Side-chain changes in a minibinder against an AAA domain-containing protein

The target was an AAA domain-containing protein with this sequence: MVISIASQKGGTGKTTTSLALAAGLARRGKKVLLIDTDSQANSSKVLLPDYQSLRKEQTLYQTILESKPLIIHPTTVPNLSVVPAHILLADTDMALTTALDHREARLKRQLDEVRALYDYVFIDCPPALSWLTINAFTASDGIIVVIAPGYFELDSVVQISKSIKEVQDYFNPTLSLLGFLFTMSDSTVNSKTSLKLLRQAYPDSVLTTVIPRNTDIRDAHFSKQDIFGDRPQSRAAEEYNRLIDEIFYAEEIK

The site lay across two target helices, their adjoining loops and a strand. The starting binder had 83 residues: SSSSNSSKVAELKRLVKGGQTKEIAKFKEENPGNFPDVLKSLTESTDLPEKAKKQMIDMIDDGMDDDELEAILSVLAIPFILN

This is the structural model for those sequences.
């Protein structure tokens, strides 16, 4: 199953969510691939101790721009592999805008060759909507949209919704929205109002699990570990375990 | 005149569907007496659950602030685009 983790802006908990879902399922014995499409490479840097020595030919860059096979690296987390990002992915949107063929499907074409090896594939999408985001959605079965306080606003909702609709209409008609995930929740009036309205309007599309604002998440990224490796007893680790149960083990919870 | 409420609802819907935050702010300023009623009519026109519509209408009637307006518009945009 291939799942995109998407948001409109950085600092929303997208990378933390991608790492937590991928590592959490891998620690439960699933074979998992994480594909990092973010030029900042935050999930790559957490998962690969030698990330700084990688050349662009060892990253997703080759797949997107040169239509070459995915370069898959083992990680420090058992059962978790990664396709690392590269800083030069920041330049791919212009290159793909002028591409003559399959600009929406560069990732899907190469992922289809290997996806049967994995129980789950997670794609950590760029923080902005781009041709890399379209590639991620085209390759995916489902999307989780991460929403942080102040990012549930009209232009952000419209942009992500239009990107989903475009991919559904033209490139991947089976693409589904798995849900909205609220992260970094706090006591602000805007955060509470937005969550309440969205749950009432879309009770089947808003995930029950909410990820609280938690400094343990930042500390895990600094320590080069996923939340389960660094802070397994933290509130954030507990909530991400609940999220995994909600999305992937719903029948066992009943 | 008052037949313009249907055209105002259609205009607000286009602005919401387009993510036109600045244009909606201008629309609100140009329609200060009508904007709450136009927004309620737009809300009622959706197939959102009745509990959600009632909550949004109560917020509009209670004198919604800018954050509440942003939340309402964002919720309305989803069915206009994905449906």
């Amino acid at each position: 199953m291939v799942i995109s983790i998407a948001s409109q802006k950085g600092g929303t908990g997208k990378t933390t969510t991608s790492l937590a879902l991928a590592a959490g399922l891998a620690r439960r014995g699933k074979k998992v691939l994480l594909i990092d499409t973010d030029s900042q490479a935050n999930s790559s840097k957490v998962l690969l101790p030698d990330y700084q020595s990688l050349r662009k030919e060892q990253t997703l860059y080759q797949t997107i721009l040169e239509s070459k096979p995915l370069i898959i690296h083992p990680t420090t987390v058992p059962n978790l592999s990664v396709v690392p990002a590269h800083i030069l992915l920041a330049d791919t949107d212009m290159a793909l805008t002028t591409a003559l063929d399959h600009r929406e499907a560069r990732l899907k074409r190469q992922l289809d060759e290997v996806r049967a090896l994995y129980d789950y594939v997670f794609i950590d999408c760029p923080p902005a909507l781009s041709w890399l985001t379209i590639n991620a959605f085209t390759a995916s079965d489902g999307i989780i949209v991460v929403i942080a306080p102040g990012y549930f606003e009209l232009d952000s909702v419209v942009q992500i919704s239009k990107s989903i609709k475009e991919v559904q209409d033209y490139f991947n008609p089976t693409l589904s929205l798995l849900g909205f995930l609220f992260t970094m929740s706090d006591s602000t009036v805007n955060s509470k109002t937005s969550l309440k309205l969205l749950r009432q309007a879309y009770p089947d599309s808003v995930l029950t699990t909410v990820i609280p604002r938690n400094t343990d998440i930042r500390d895990a990224h600094f320590s080069k570990q996923d939340i389960f490796g660094d802070r397994p007893q933290s509130r954030a680790a507990e909530e991400y375990n609940r999220l995994i149960d909600e999305i992937f083990y719903a029948e066992e919870i009943k | 005149s008052s037949s313009s409420n249907s055209s105002k609802v259609a205009e607000l819907k286009r602005l919401v569907k387009g993510g036109q935050t600045k244009e909606i702010a201008k629309f609100k300023e140009e329609n200060p007496g009508n904007f709450p009623d136009v927004l309620k009519s737009l809300t009622e026109s959706t197939d959102l659950p009745e509990k959600a519509k009632k909550q949004m209408i109560d917020m509009i009637d209670d004198g919604m602030d800018d954050d509440e307006l942003e939340a309402i518009l964002s919720v309305l945009a989803i069915p206009f685009i994905l449906n």

Target residues F152, L154, V157, F180, L197 and Y202 offered a largely nonpolar surface, with polar residues such as E153, K162 and Q200 alongside. The binder met it mainly with helices 4 and 5. All structures and binding outcomes were computed, not measured. Each variant was made from the best design so far, called the reference, and compared with it.

E70L + L82E changed two residues of binder helix 5. E70 had hydrogen-bonded to the backbone of target L154 while lying against the like-charged E153, and L82 had rested on target S161 and I164. The pair yielded a looser predicted binder and was dropped. L70 only grazed target F152, and E82 found no lasting partner. The lost contacts may have outweighed any relief of charge repulsion, though neither change was tested alone.

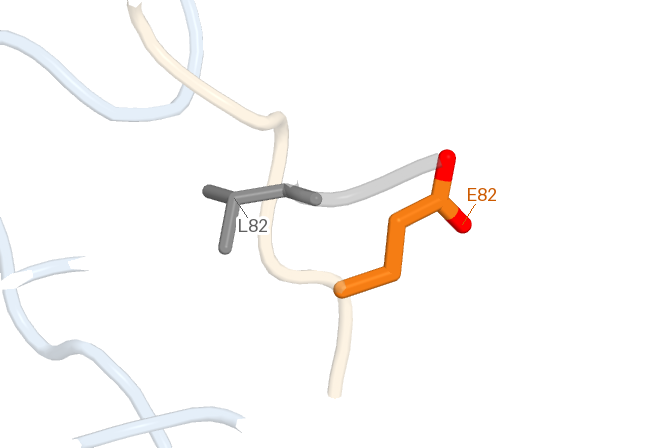
L82E, with the old binder laid onto the new pose, the old side chain gray and the new one orange; target residues, blue in close-ups, are too distant to be drawn here. Only one of the repeated predictions is pictured each time, with dashes for its possible hydrogen bonds; the text counts only contacts that most of the models share.

A71L enlarged a helix 5 alanine that had scarcely reached target F152, S194 and L197. Binding rose sharply, per the model, and this variant became the reference. L71 settled against all three residues, and binder E70 no longer had its charge close to target E153. Leucine probably filled a mostly nonpolar hollow that a methyl group had left open.

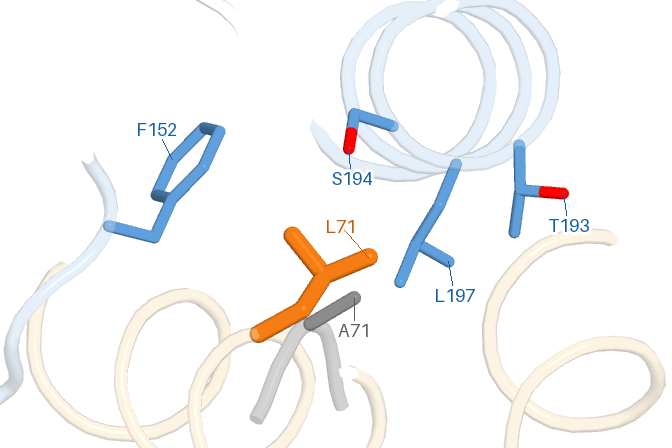
A71L with target F152, T193, S194 and L197.

Q55T shortened a helix 4 residue that had lain along target K196 and L197. Predicted binding was on par with the reference, so Q55 stayed. T55 kept the L197 contact, gave up K196 and hydrogen-bonded to target Q200, apparently an even trade.

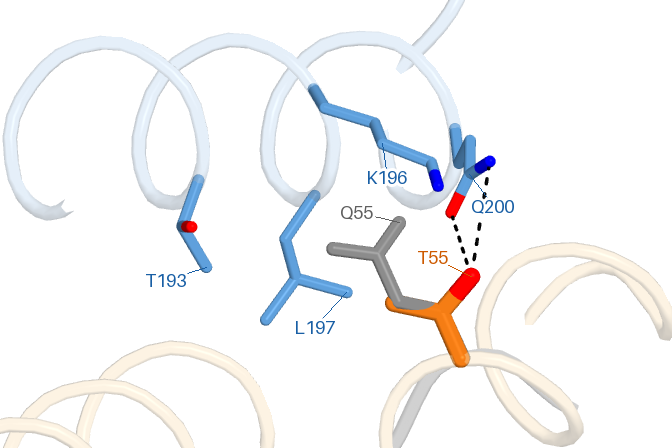
Q55T with target T193, K196, L197 and Q200.

L48W + I78V altered a loop leucine that had touched target A201 and Y202, and a helix 5 isoleucine that had touched V157 and Y202. Grafting the pair onto the reference greatly loosened its modelled grip. W48 kept the same partners, but V78 lost V157, and binder P49 and V75 came away from target A201 and L197, respectively. The shorter valine may have left a gap, or the bulky tryptophan may have displaced its neighbours.

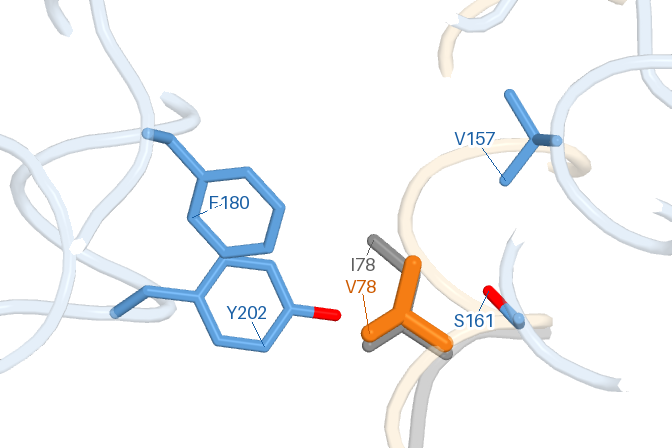
I78V with target V157, S161, F180 and Y202.

E70L + L71W replaced the helix 5 glutamate beside target E153 and L154, and the leucine seated on F152, S194 and L197. The prediction: a much worse binder. L70 touched target F152, E153 and L154 but could not make the side-chain hydrogen bond. W71 kept F152 and S194, reached target P149 and lost L197. Its ring was perhaps too large for the hollow, although E70L could have shared the blame.

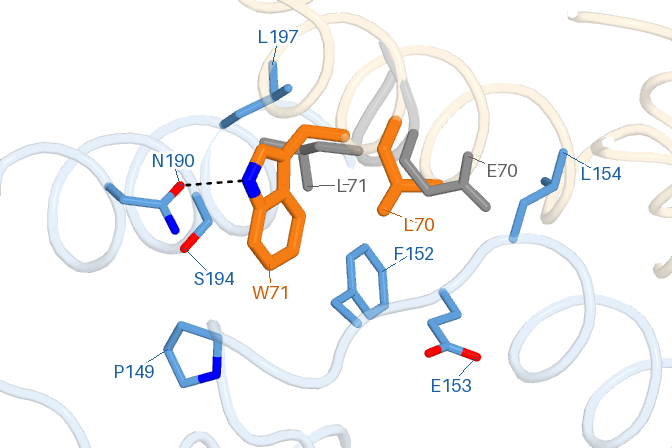
L71W and E70L with target P149, F152, E153, L154, N190, S194 and L197.

G19L added a side chain to a binder loop that had only brushed target L154, D155 and V158. It yielded a far looser binder in the model. L19 met target V158 and K162, and binder T21 hydrogen-bonded to D155, while binder L82 lost target I164. These contacts did not explain so large a drop. The loop may have needed a backbone shape that glycine adopts more readily.

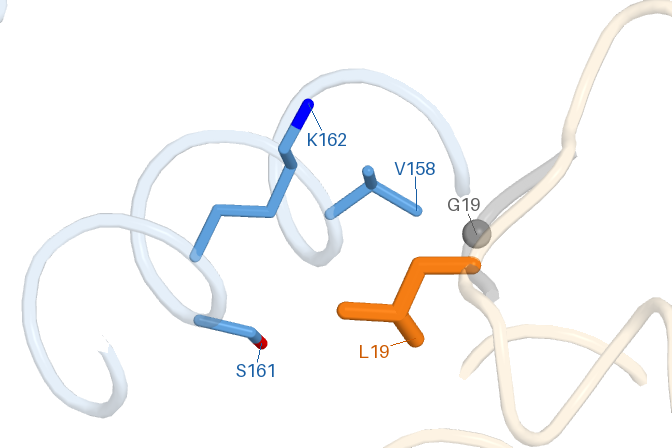
G19L, with the old binder laid onto the new pose, beside target V158, S161 and K162.

A52L enlarged a helix 4 alanine that had sat against target Q200 and A201. Modelled binding fell steeply. The variant could not be placed reliably, so no new contacts could be read. A likely reason was that the helix approached the target too closely here to admit leucine.

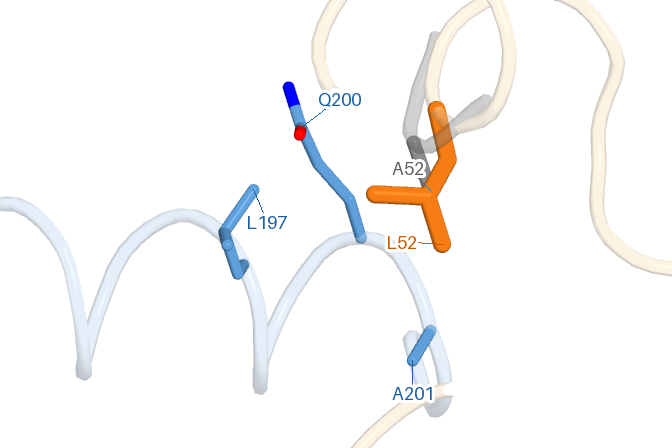
A52L with target L197, Q200 and A201.

P49V + L82V replaced a loop proline touching target A201 and P203, and the helix 5 leucine touching S161 and I164. The variant was expected to bind much more weakly than the reference. Again no trustworthy pose emerged. Losing proline may have relaxed the loop before helix 4, and valine suits a helix less well than leucine, but the two effects could not be separated.

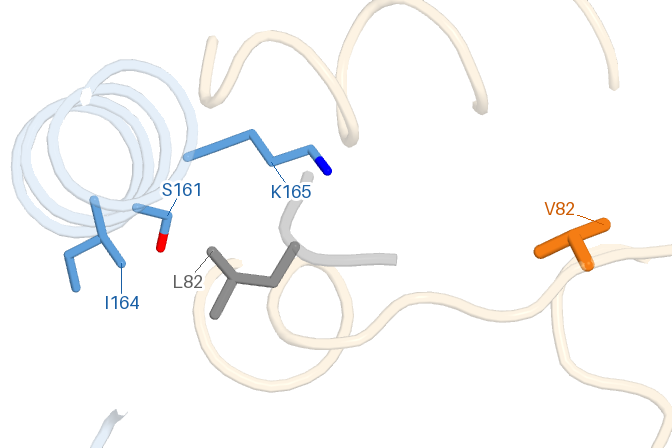
L82V, with the variant laid onto the earlier design's pose, beside target S161, I164 and K165.

D65T + P79W changed a loop aspartate with no lasting target contact and a helix 5 proline resting on target Y202. Adding them improved the predicted grip, and the variant became the reference, carrying both along with A71L. T65 still had no steady partner. W79 lay against Y202 and formed a backbone hydrogen bond to it, and binder K17 regained a backbone bond to target K162 seen in the starting design. Replacing proline frees a backbone NH and can make a helix more regular, which plausibly helped, though a contribution from T65 was not excluded.

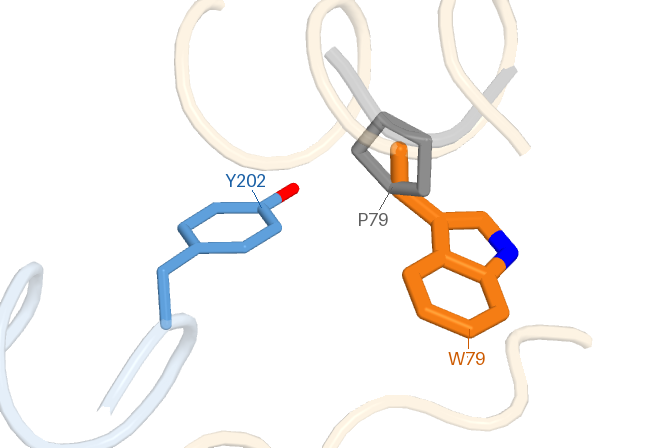
P79W with target Y202.

K51A trimmed a helix 4 lysine that had only skimmed target Q200. The computed result: no real change in binding, so K51 stayed. A51 was just as marginal a contact, suggesting that this position contributed little.

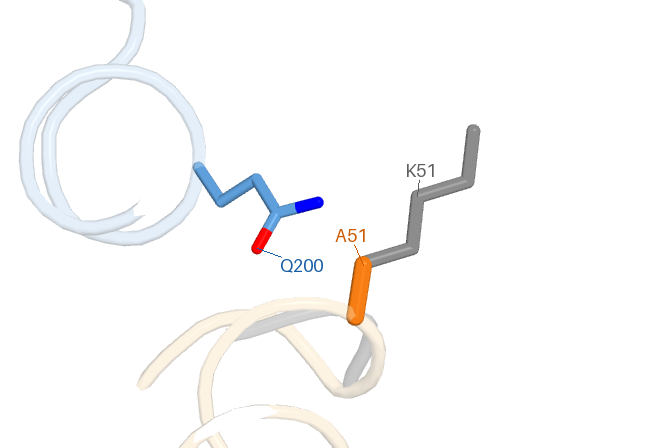
K51A with target Q200.

Q55T + S74M changed the helix 4 glutamine on target K196 and L197, and a helix 5 serine on V157. The pair yielded a binder predicted to match the reference and was not kept. T55 again traded K196 for a hydrogen bond to target Q200. M74 added target F152 and L198, while binder E70 came off E153. There seemed to be room for methionine, but the cost of ordering its flexible chain may have offset the extra contact.

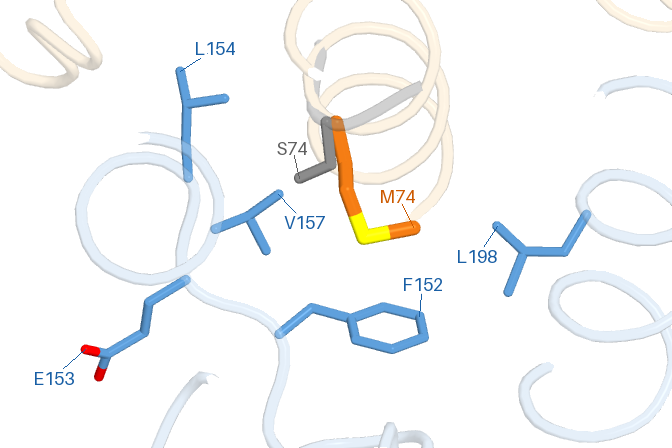
S74M with target F152, E153, L154, V157 and L198.

E70T + S74M paired the same serine change with removal of the glutamate that had touched target E153 and L154 and bonded to the L154 backbone. Binding held steady, per the model, and the reference stood. T70 touched only target F152, while M74 again met F152, V157 and L198. Either the hydrogen bond was dispensable or methionine made up for it.

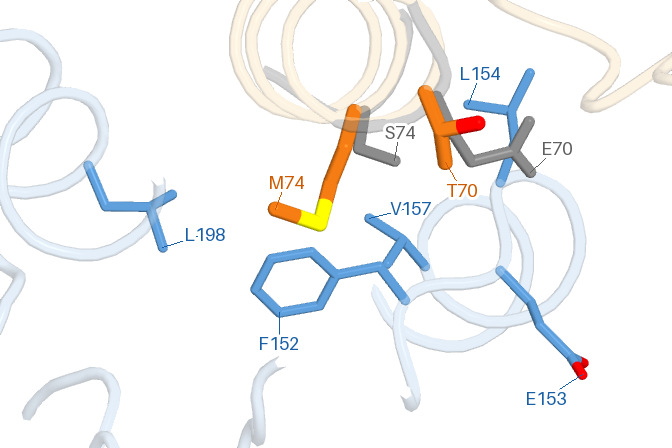
S74M and E70T with target F152, E153, L154, V157 and L198.

V75W enlarged a helix 5 valine that had contacted target L197 and made a backbone hydrogen bond to Y202. The variant was predicted to bind far more weakly than the reference. Yet W75 kept that bond and touched target I147, F152, L197, L198 and Y202, so the contacts gave no explanation. Fitting so large a ring into the middle of the interface may have strained the surrounding packing.

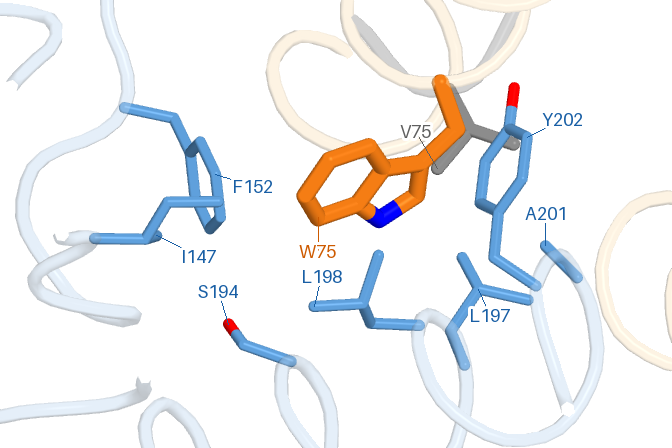
V75W with target I147, F152, S194, L197, L198, A201 and Y202.

K51Q + E70D replaced the helix 4 lysine near target Q200 and shortened the helix 5 glutamate on E153 and L154. Grafting them onto the reference left its modelled grip about the same, and neither was retained. Q51 made fuller contact with Q200, while D70 lost the L154 bond and merely grazed target F152. This further suggested that the bond was not essential.

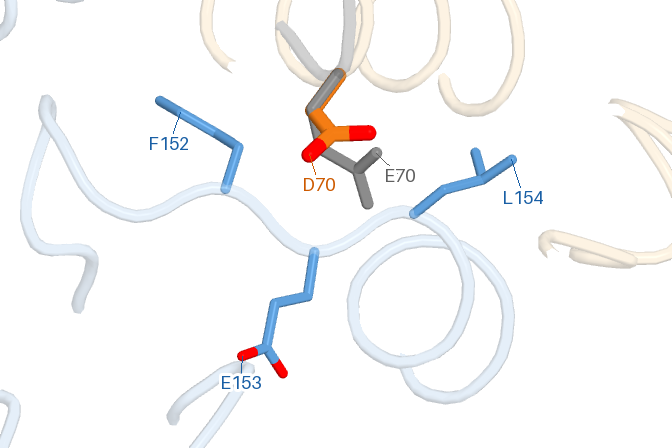
E70D with target F152, E153 and L154.

K17Q + L82Q changed a helix 1 lysine with a backbone hydrogen bond to target K162, and the helix 5 leucine on S161, I164 and K165. The prediction: about equal binding, and the reference stayed. Q17 kept the bond, as a main-chain interaction would allow. Q82 only brushed target Y202, and binder M59 picked up T193. The leucine's contacts thus appeared expendable, so their loss alone probably did not account for the earlier results involving position 82.

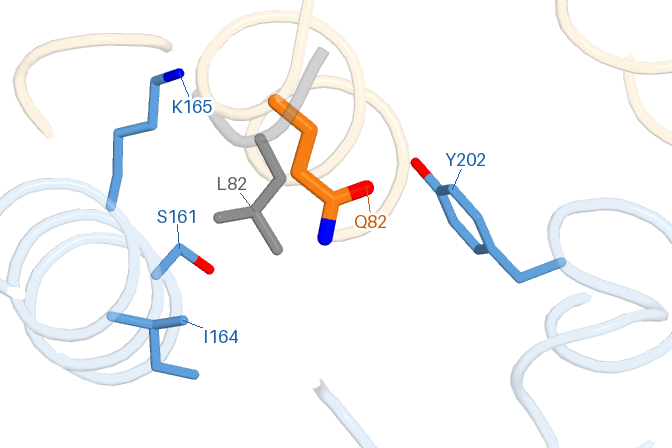
L82Q with target S161, I164, K165 and Y202.

L71A + W79P restored two starting residues in helix 5. L71 had touched target F152, T193, S194 and L197, and W79 had both touched and hydrogen-bonded to Y202. The reversal yielded a far looser predicted binder. A71 hardly reached the target, P79 kept the Y202 contact without the bond, and binder E70 again approached the like charge of target E153. With T65 still present, this implied that the gains had depended on one or both reverted positions.

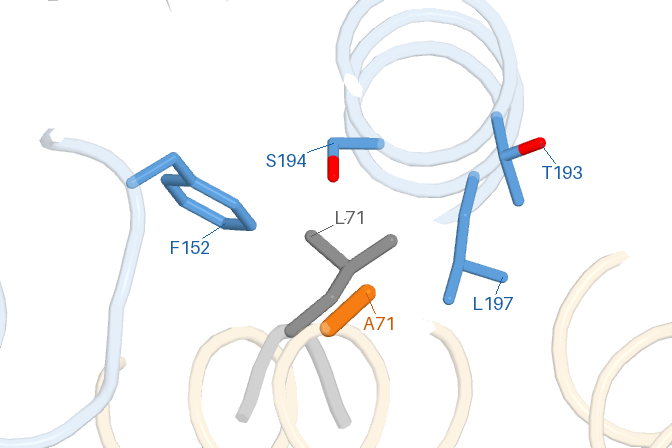
L71A with target F152, T193, S194 and L197.

The best design overall was D65T + A71L + P79W, with a confidently modelled interface and far better predicted binding than the start. Its sequence was: SSSSNSSKVAELKRLVKGGQTKEIAKFKEENPGNFPDVLKSLTESTDLPEKAKKQMIDMIDDGMTDDELELILSVLAIWFILN

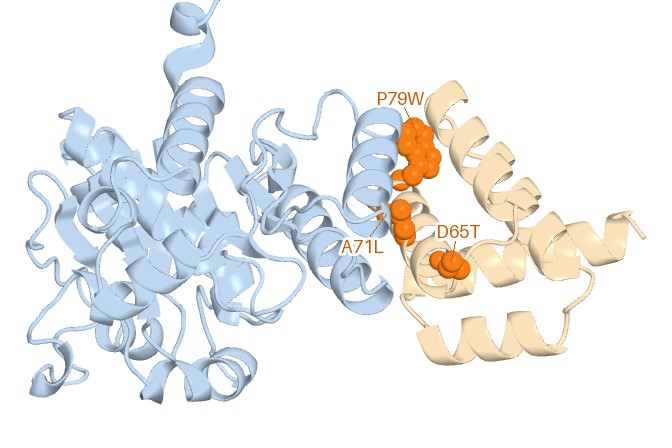
The final complex, with the target pale blue, the binder pale orange and the side chains that differ from the start as orange spheres.

The predictions favored a binder whose helix 5 presented closely fitted nonpolar side chains. The clearest preference was for leucine at binder position 71, against target F152, S194 and L197. Around it, the best design held V75 on target L197, I78 on V157, F180 and Y202, and tryptophan in place of proline at 79, with a backbone bond to Y202. Binder L48, P49 and a small A52 covered target A201.

The predictions argued against leucine at binder positions 19 and 52 and tryptophan at 75. Evidence from paired changes also cast doubt on L48W, P49V, E70L, L71W, I78V, L82E and L82V. Binder positions 17, 51, 55, 70, 74 and 82 accepted certain substitutions without predicted gain. Overall, the model favored filling the hollow beside target F152 with a medium-sized hydrophobic residue, while keeping side chains small where the binder already sat close.